# Variants of a minibinder against a putative pre-16S rRNA nuclease

The target was a putative pre-16S rRNA nuclease from Pseudomonadota.

Target sequence: MSERSFLAFDFGTRTVGVASGNTLTGTATPLTSLALQGDARWGAITRLLAEWRPDAIVVGVPFHPDGAAHVNTRRARRFAADLASRYGLPVHEVDERYTTTAARERGATDLDAAAAAIILEQFLANGS

Starting binder sequence: SELFKVIKKGLKKAGKLVAKTRNPDAAYNPKVLEDYKKIFLNSVSKKEREKLKKMSRKDEKLVLYILLELKSGVISEEKIEETIDKIQ

A model of the two together, with the target as the first chain:
């Protein structure tokens, strides 16, 4: 297993939730939210990746509960592709159905960062 | 393993130090990771530091990543020991 540290992103058109995790402690934890769009968002992501230098990136991809494509499914996949293209890091996609509901069940106050942590938690549980 | 026991010891001490000395107003500085590496190495004995020479480049990178999680508050100061003790 070569990938052991991760930043995860919960894509949204207005905000992006961010979480950090690693396989050594086995933790996935909310980090921050980026209420930015366009070039400003990319600048903030560049700074995060320069600071954190994870082995790989995880991106949540939304779907309707039945698995049908959500309006944001294509946007999230494009975001994942852009991350891979810009930074040259492995990018893993996670189906984020029910992530917002899980965050609300946990009583999270920053739902975007909490959703990113749930996405990463799901990835770590399944990526063994 | 003996290596991971030394890594855990170093992470606990370095983690507490970086948590106590962090400056939330400081701009990001790439040299911060080099400072954390020095703190980590100095948190164990000279004999234990010799064992750390067995760390791979990937292990070193992961240690620095965890120190960043501790500095950023992702892992709270009161939970440092509990969290580090879970390392295999």
């Amino acid at each position: 297993m070569s990938e052991r540290s991760f930043l995860a992103f919960d894509f949204g058109t207005r905000t992006v939730g961010v979480a950090s995790g690693n396989t050594l402690t086995g933790t996935a934890t909310p980090l921050t939210s980026l209420a930015l769009q366009g070039d400003a968002r990319w600048g903030a992501i560049t700074r995060l990746l320069a600071e954190w230098r994870p082995d790989a990136i995880v991106v949540g991809v939304p779907f309707h509960p039945d698995g049908a494509a959500h309006v944001n499914t294509r946007r999230a996949r494009r975001f994942a592709a852009d991350l891979a293209s810009r930074y040259g890091l492995p990018v893993h996609e996670v189906d984020e159905r029910y992530t917002t509901t899980a965050a609300r069940e946990r009583g999270a106050t920053d739902l975007d960062a909490a959703a990113a942590a749930i996405i990463l938690e799901q990835f770590l549980a399944n990526g063994s | 393993s003996e290596l991971f026991k030394v890594i855990k010891k170093g992470l606990k001490k370095a983690g507490k130090l970086v948590a106590k000395t962090r400056n939330p107003d400081a701009a990001y500085n790439p040299k911060v990771l080099e400072d954390y590496k020095k703190i980590f190495l100095n948190s164990v004995s000279k004999k234990e530091r010799e064992k750390l020479k067995k760390m791979s480049r990937k292990d070193e990178k992961l240690v620095l990543y965890i120190l960043l999680e501790l500095k950023s508050g992702v892992i709270s100061e009161e939970k440092i020991e509990e969290t580090i003790d879970k390392i295999q």

Every structure and every effect on binding described here came from a prediction model, so they are plausible estimates rather than measurements.

1. The first mutant carried Y36L, in the binder's second helix, and was predicted to be advantageous. Neither tyrosine nor leucine made steady contact with the target, but the binder shifted its pose. Its A27 and Y28 now rested against target L31, and its L33 against target W52. In exchange, binder Y28 left target E51, binder K58 lost a backbone hydrogen bond to target R4, and binder K61 lost a salt bridge to target D55. The benefit was presumably indirect, through a pose with better hydrophobic packing. This mutant became the baseline, the best design so far, on which further replacements were made.

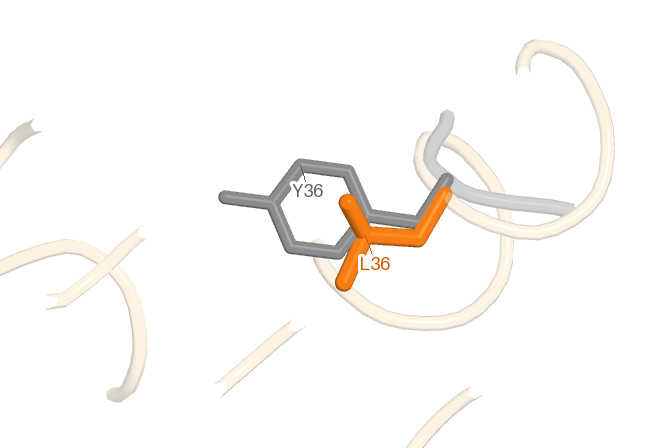
Y36L, with the old binder laid onto the new pose, the old side chain gray and the new one orange; target residues, blue in close-ups, are too distant to appear here. Here and below, any dashes link polar atoms that lie close in one sampled model; a bond that most other predictions lack is treated as absent in the text.

2. Next came K12R in the binder's first helix together with K61R in its fourth, a pair predicted to be advantageous. Position 12 had no steady target contact before or after. At position 61, arginine did what lysine had done, hydrogen bonding to the backbone of target E51 and lying against target R53, although it also brought its positive charge close to that of R53. These contacts did not explain the gain, and this mutant alone could not assign it to either replacement. Both entered the baseline.

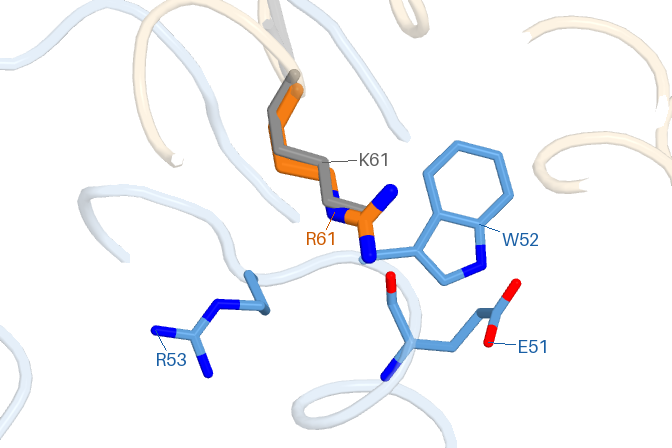
K61R beside target E51, W52 and R53.

3. The replacement L33I, in the second helix, was predicted to be severely damaging. Leucine had packed against target E51 and W52, whereas isoleucine reached only W52. Binder Y28 gained contacts with target L31 and L48, but binder A27 left L31, and the salt bridges from binder K58 and D59 to target D55 and R4 disappeared. Isoleucine branches closer to the backbone than leucine, and that shape may have changed how the helix sat on the target. The baseline kept leucine.

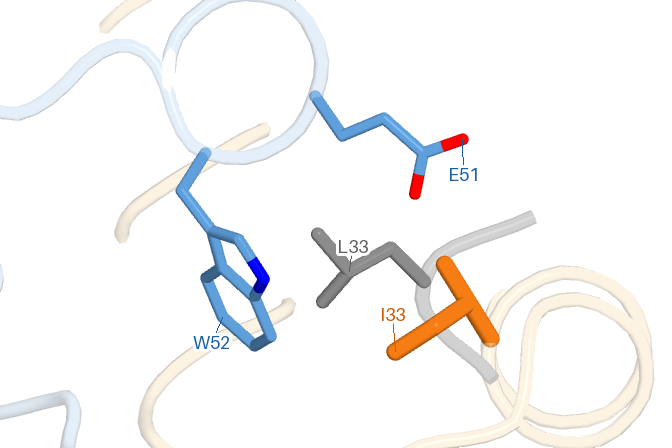
L33I with target E51 and W52.

4. Combining L33I with E69M, in the fourth helix, was also predicted to be highly damaging. Binder E69 had hydrogen bonded to target N22, T25 and T27, a polar cluster that methionine is poorly equipped to satisfy. The mutant could not be placed reliably on the target, so its new contacts were unknown. Since L33I had done great harm alone, the share due to E69M remained uncertain. Neither replacement was kept.

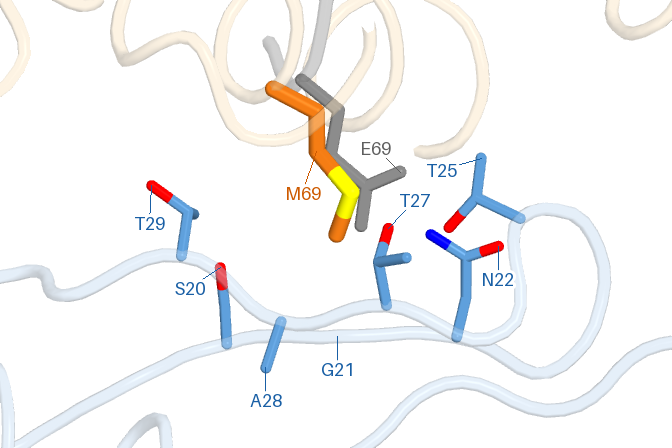
E69M amid target residues including N22, T25 and T27.

5. Further along the fourth helix, S72T was predicted to be advantageous. Serine had only grazed target T29, while threonine packed against it. Threonine keeps the hydroxyl and adds a methyl group, which probably filled a small gap. Although binder K79 lost its contact with target T25, the mutant became the new baseline.

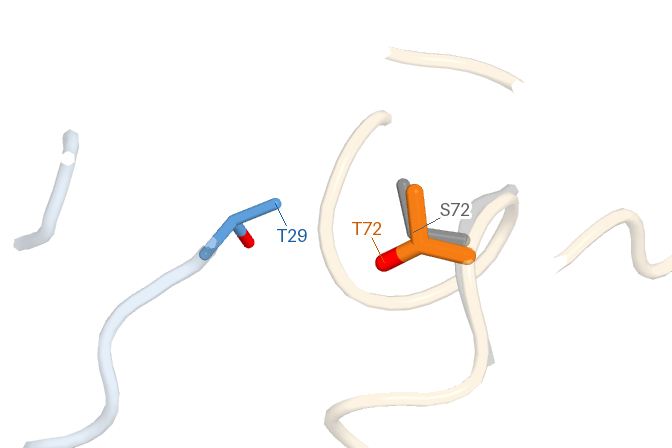
S72T next to target T29.

6. Back in the second helix, the prediction for L33F was damaging. Phenylalanine kept leucine's contact with target W52 but not the one with E51. Elsewhere, binder R57, K58 and L68 lost their respective contacts with target R53, D55 and T29. An aromatic ring can pair well with tryptophan, but here its bulk may have disturbed the surrounding fit. Leucine stayed.

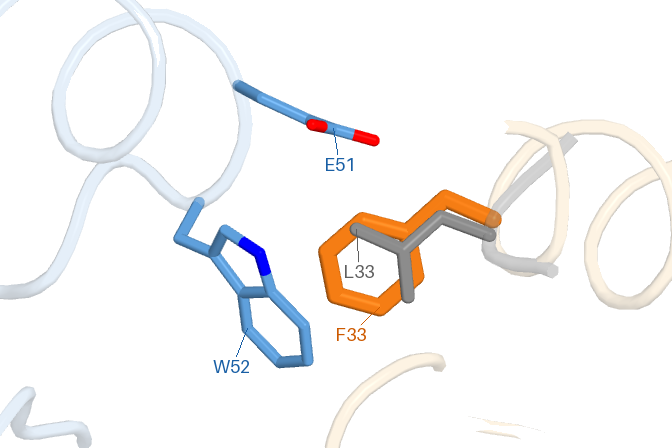
L33F with target E51 and W52.

7. A27L, in a binder loop, was predicted to be damaging. Alanine had rested against target L31, yet the larger leucine found no steady partner, and binder I66 also lost touch with target L24. Extra hydrophobic surface helps only if it fits, and this loop seemed to approach the target best with a small side chain. The baseline was unchanged.

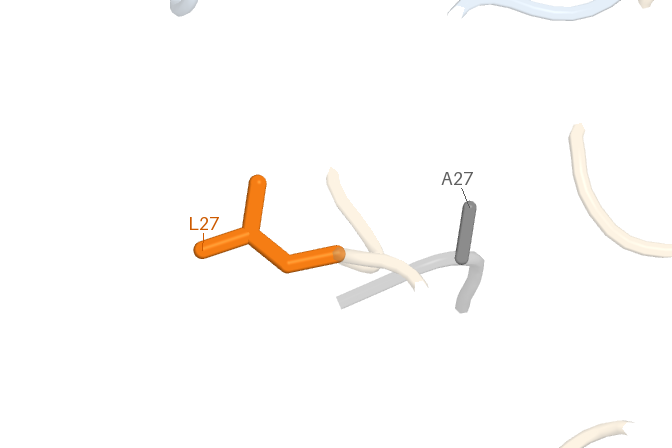
A27L, with the old binder laid onto the new pose and no target residue near enough to draw.

8. In the fourth helix, Y65E was predicted to be severely damaging. Tyrosine had lain against target S5, S20, G21 and W52 while hydrogen bonding to the W52 backbone. Glutamate retained only the packing against W52, and binder I66 and T72 came away from target L24 and T29. A smaller, charged side chain probably could not fill the space of the ring and would be costly to bury there. The replacement was dropped.

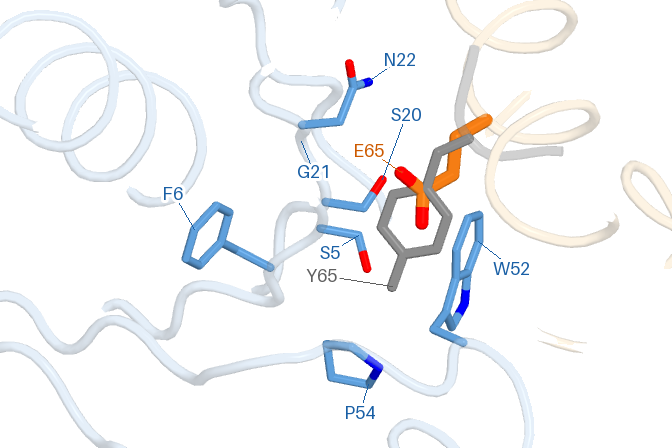
Y65E among target residues including S5, S20, G21 and W52.

9. The mutant with R61P, a turn earlier in the same helix, came out as highly damaging in the prediction. Arginine had packed against target R53; proline made no lasting contact, and the binder adopted a different pose. Proline lacks the backbone amide hydrogen that a helix uses for hydrogen bonding, so it may have distorted the helix carrying much of the interface. Arginine remained in the baseline.

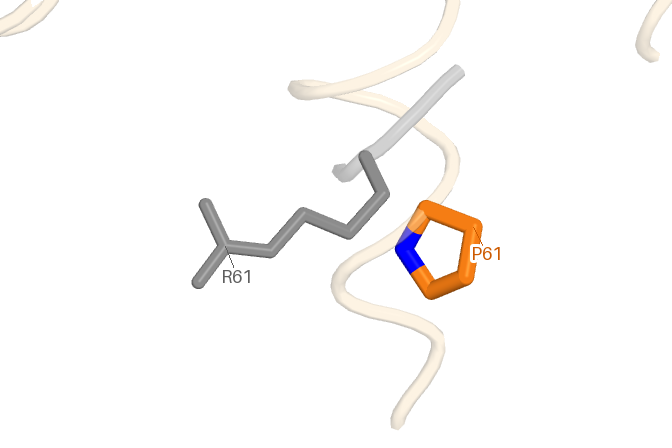
R61P, with the old binder laid onto the new pose and no target residue within drawing distance.

10. At the binder's loop position 27, A27W was predicted to be very damaging. Where alanine had packed against target L31, the much larger tryptophan merely brushed it. That local change hardly accounted for the size of the loss, but together with A27L it suggested that the position tolerated added bulk poorly. Alanine was retained.

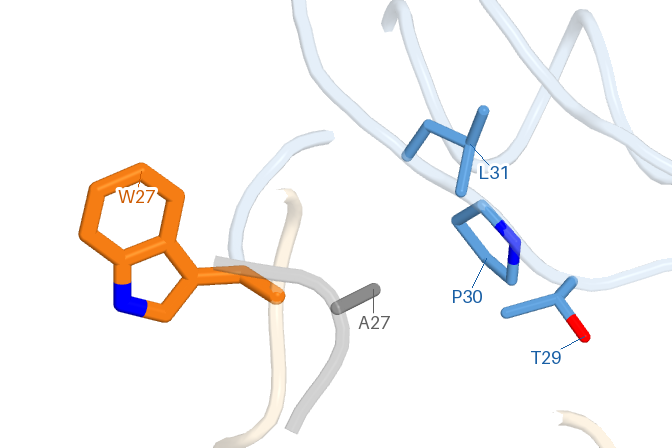
A27W near target T29, P30 and L31.

11. Y65W exchanged one aromatic residue for another in the fourth helix and was predicted to be severely damaging. Tryptophan still packed broadly, against target S5, F6, S20, W52 and P54, but it lacked tyrosine's contact with G21 and its hydrogen bond to the W52 backbone. Binder K79 gained a contact with target T25, while binder I66 lost one with target L24. Aromatic bulk alone was apparently not enough, and tyrosine's shape, its hydroxyl or both seemed to matter. The baseline stood.

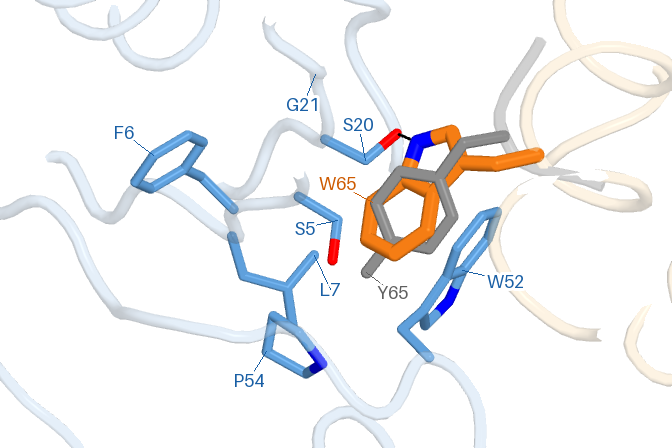
Y65W among target residues including S5, F6, S20, W52 and P54.

12. In the fifth helix, K86Q was predicted to be tolerated, leaving the design about level with the baseline. Glutamine, like lysine, lay against target L24 and hydrogen bonded to its backbone, which suggested that the positive charge was dispensable. Elsewhere, binder K79 picked up target T25, while binder R57 and I66 stopped packing against target R53 and L24. With no clear gain, the replacement was not carried forward.

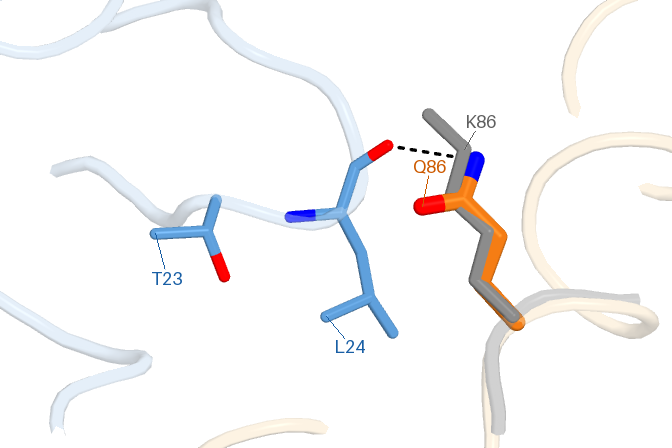
K86Q beside target T23 and L24.

13. Another ring at binder position 65, Y65H, was predicted to be highly damaging. Histidine packed only against target W52, giving up tyrosine's contacts with S5, S20 and G21 as well as the backbone hydrogen bond. Although histidine is aromatic and can form hydrogen bonds, it was probably too short to span this site. Tyrosine stayed in place.

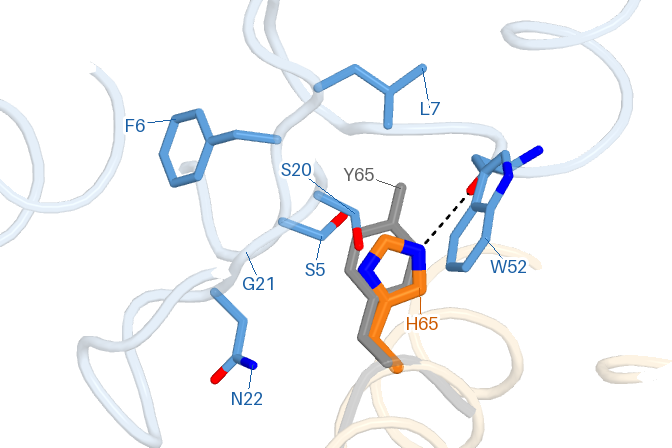
Y65H with target residues including S5, S20, G21 and W52.

14. R61K restored the starting lysine in the fourth helix while leaving binder R12 in place, and it was predicted to be damaging. Lysine kept the packing against target R53, avoided the close approach of like charges and hydrogen bonded to the backbone of target E51. Binder P30 also gained a contact with E51, while binder L33 lost one. These mostly favorable-looking changes did not explain the result. The mutant did isolate position 61, however, and showed that arginine was preferred in this baseline, where it remained.

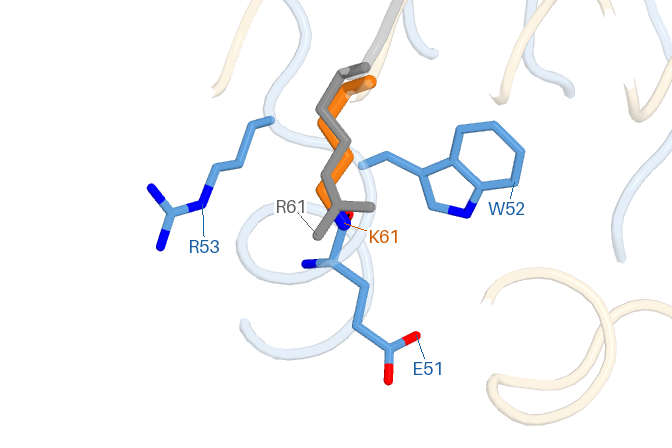
R61K beside target E51, W52 and R53.

15. The loop replacement Y28K was predicted to be advantageous. Tyrosine had made only glancing contact with target L31, T109 and D110, and lysine made no steady contact at all. Binder R57 also stopped packing against target R53. No new contact accounted for the gain, though a flexible, charged side chain may have suited this peripheral position better than a poorly packed ring. Y28K joined the baseline.

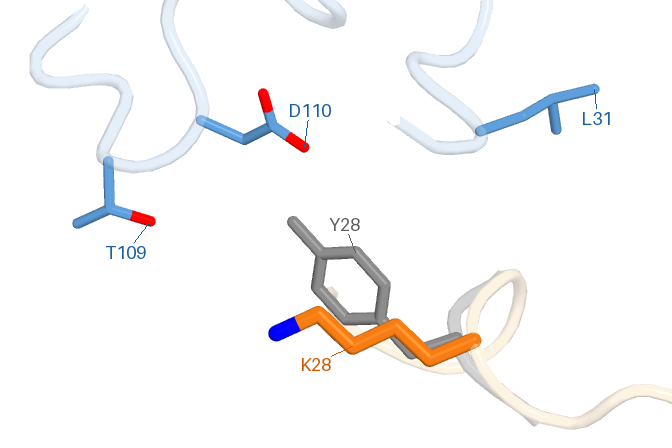
Y28K with target L31, T109 and D110.

16. L33Q in the second helix, paired with E69D in the fourth, was predicted to be severely damaging. No dependable bound arrangement emerged, so only the old contacts could guide an explanation. Glutamine put a polar group where leucine had met target E51 and W52. Aspartate kept glutamate's charge but was shorter, and may have failed to reach target N22, T25 and T27. Either replacement, or both, could have been responsible, and neither was adopted.

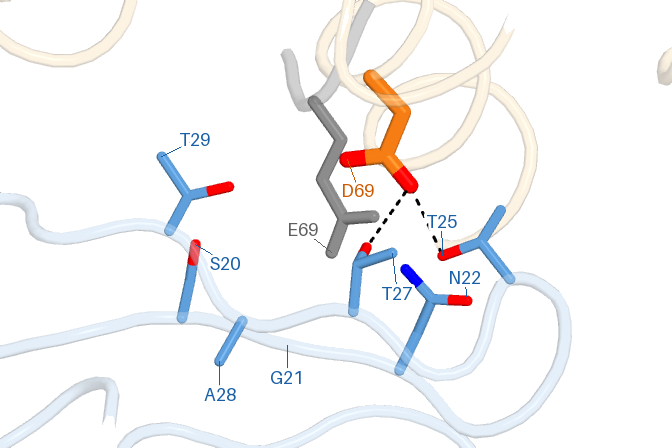
E69D amid target residues including N22, T25 and T27.

The best design overall was mutant 15, which carried K12R, Y28K, Y36L, K61R and S72T. It was predicted to be far better than the starting binder, and its interface was modelled with confidence.

Final binder sequence: SELFKVIKKGLRKAGKLVAKTRNPDAAKNPKVLEDLKKIFLNSVSKKEREKLKKMSRKDERLVLYILLELKTGVISEEKIEETIDKIQ

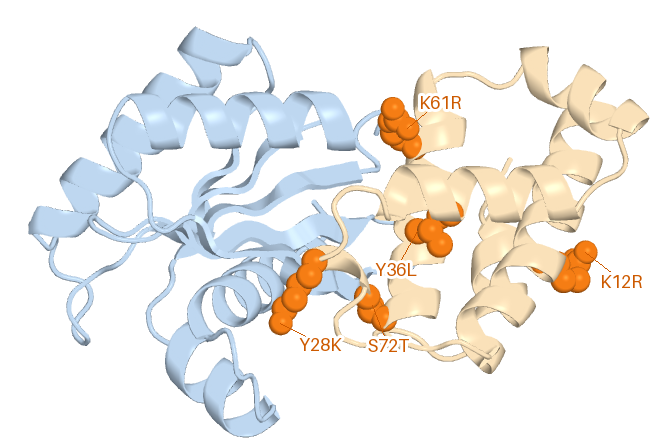
The whole final complex, with the target pale blue, the binder pale orange and the side chains that differ from the start shown as orange spheres.

Against this target, the predictions favored an interface carried mainly by the binder's fourth helix. Position 65 called for tyrosine, which spanned target S5, S20, G21 and W52 and hydrogen bonded to the W52 backbone. Arginine was preferred at 61 despite the neighboring target R53, and threonine did better than serine at 72, against target T29. Glutamate at 69 suited the polar target residues N22, T25 and T27, although it was never replaced on its own. The final model also had a salt bridge from binder D59 to target R4, and hydrophobic binder residues L62, I66 and I87 around target L24, none of them tested by replacement.

Outside that helix, the predictions favored a small alanine at binder position 27, against target L31, and leucine at 33, against target E51 and W52. Position 86 accepted either lysine or glutamine as a hydrogen bond partner for the backbone of target L24. Leucine at 36 and lysine at 28 helped without steady target contact, so positions outside the contact surface also deserved attention. The changes to avoid were added bulk at 27, isoleucine or phenylalanine at 33, proline at 61, and glutamate or even the aromatic histidine and tryptophan at 65.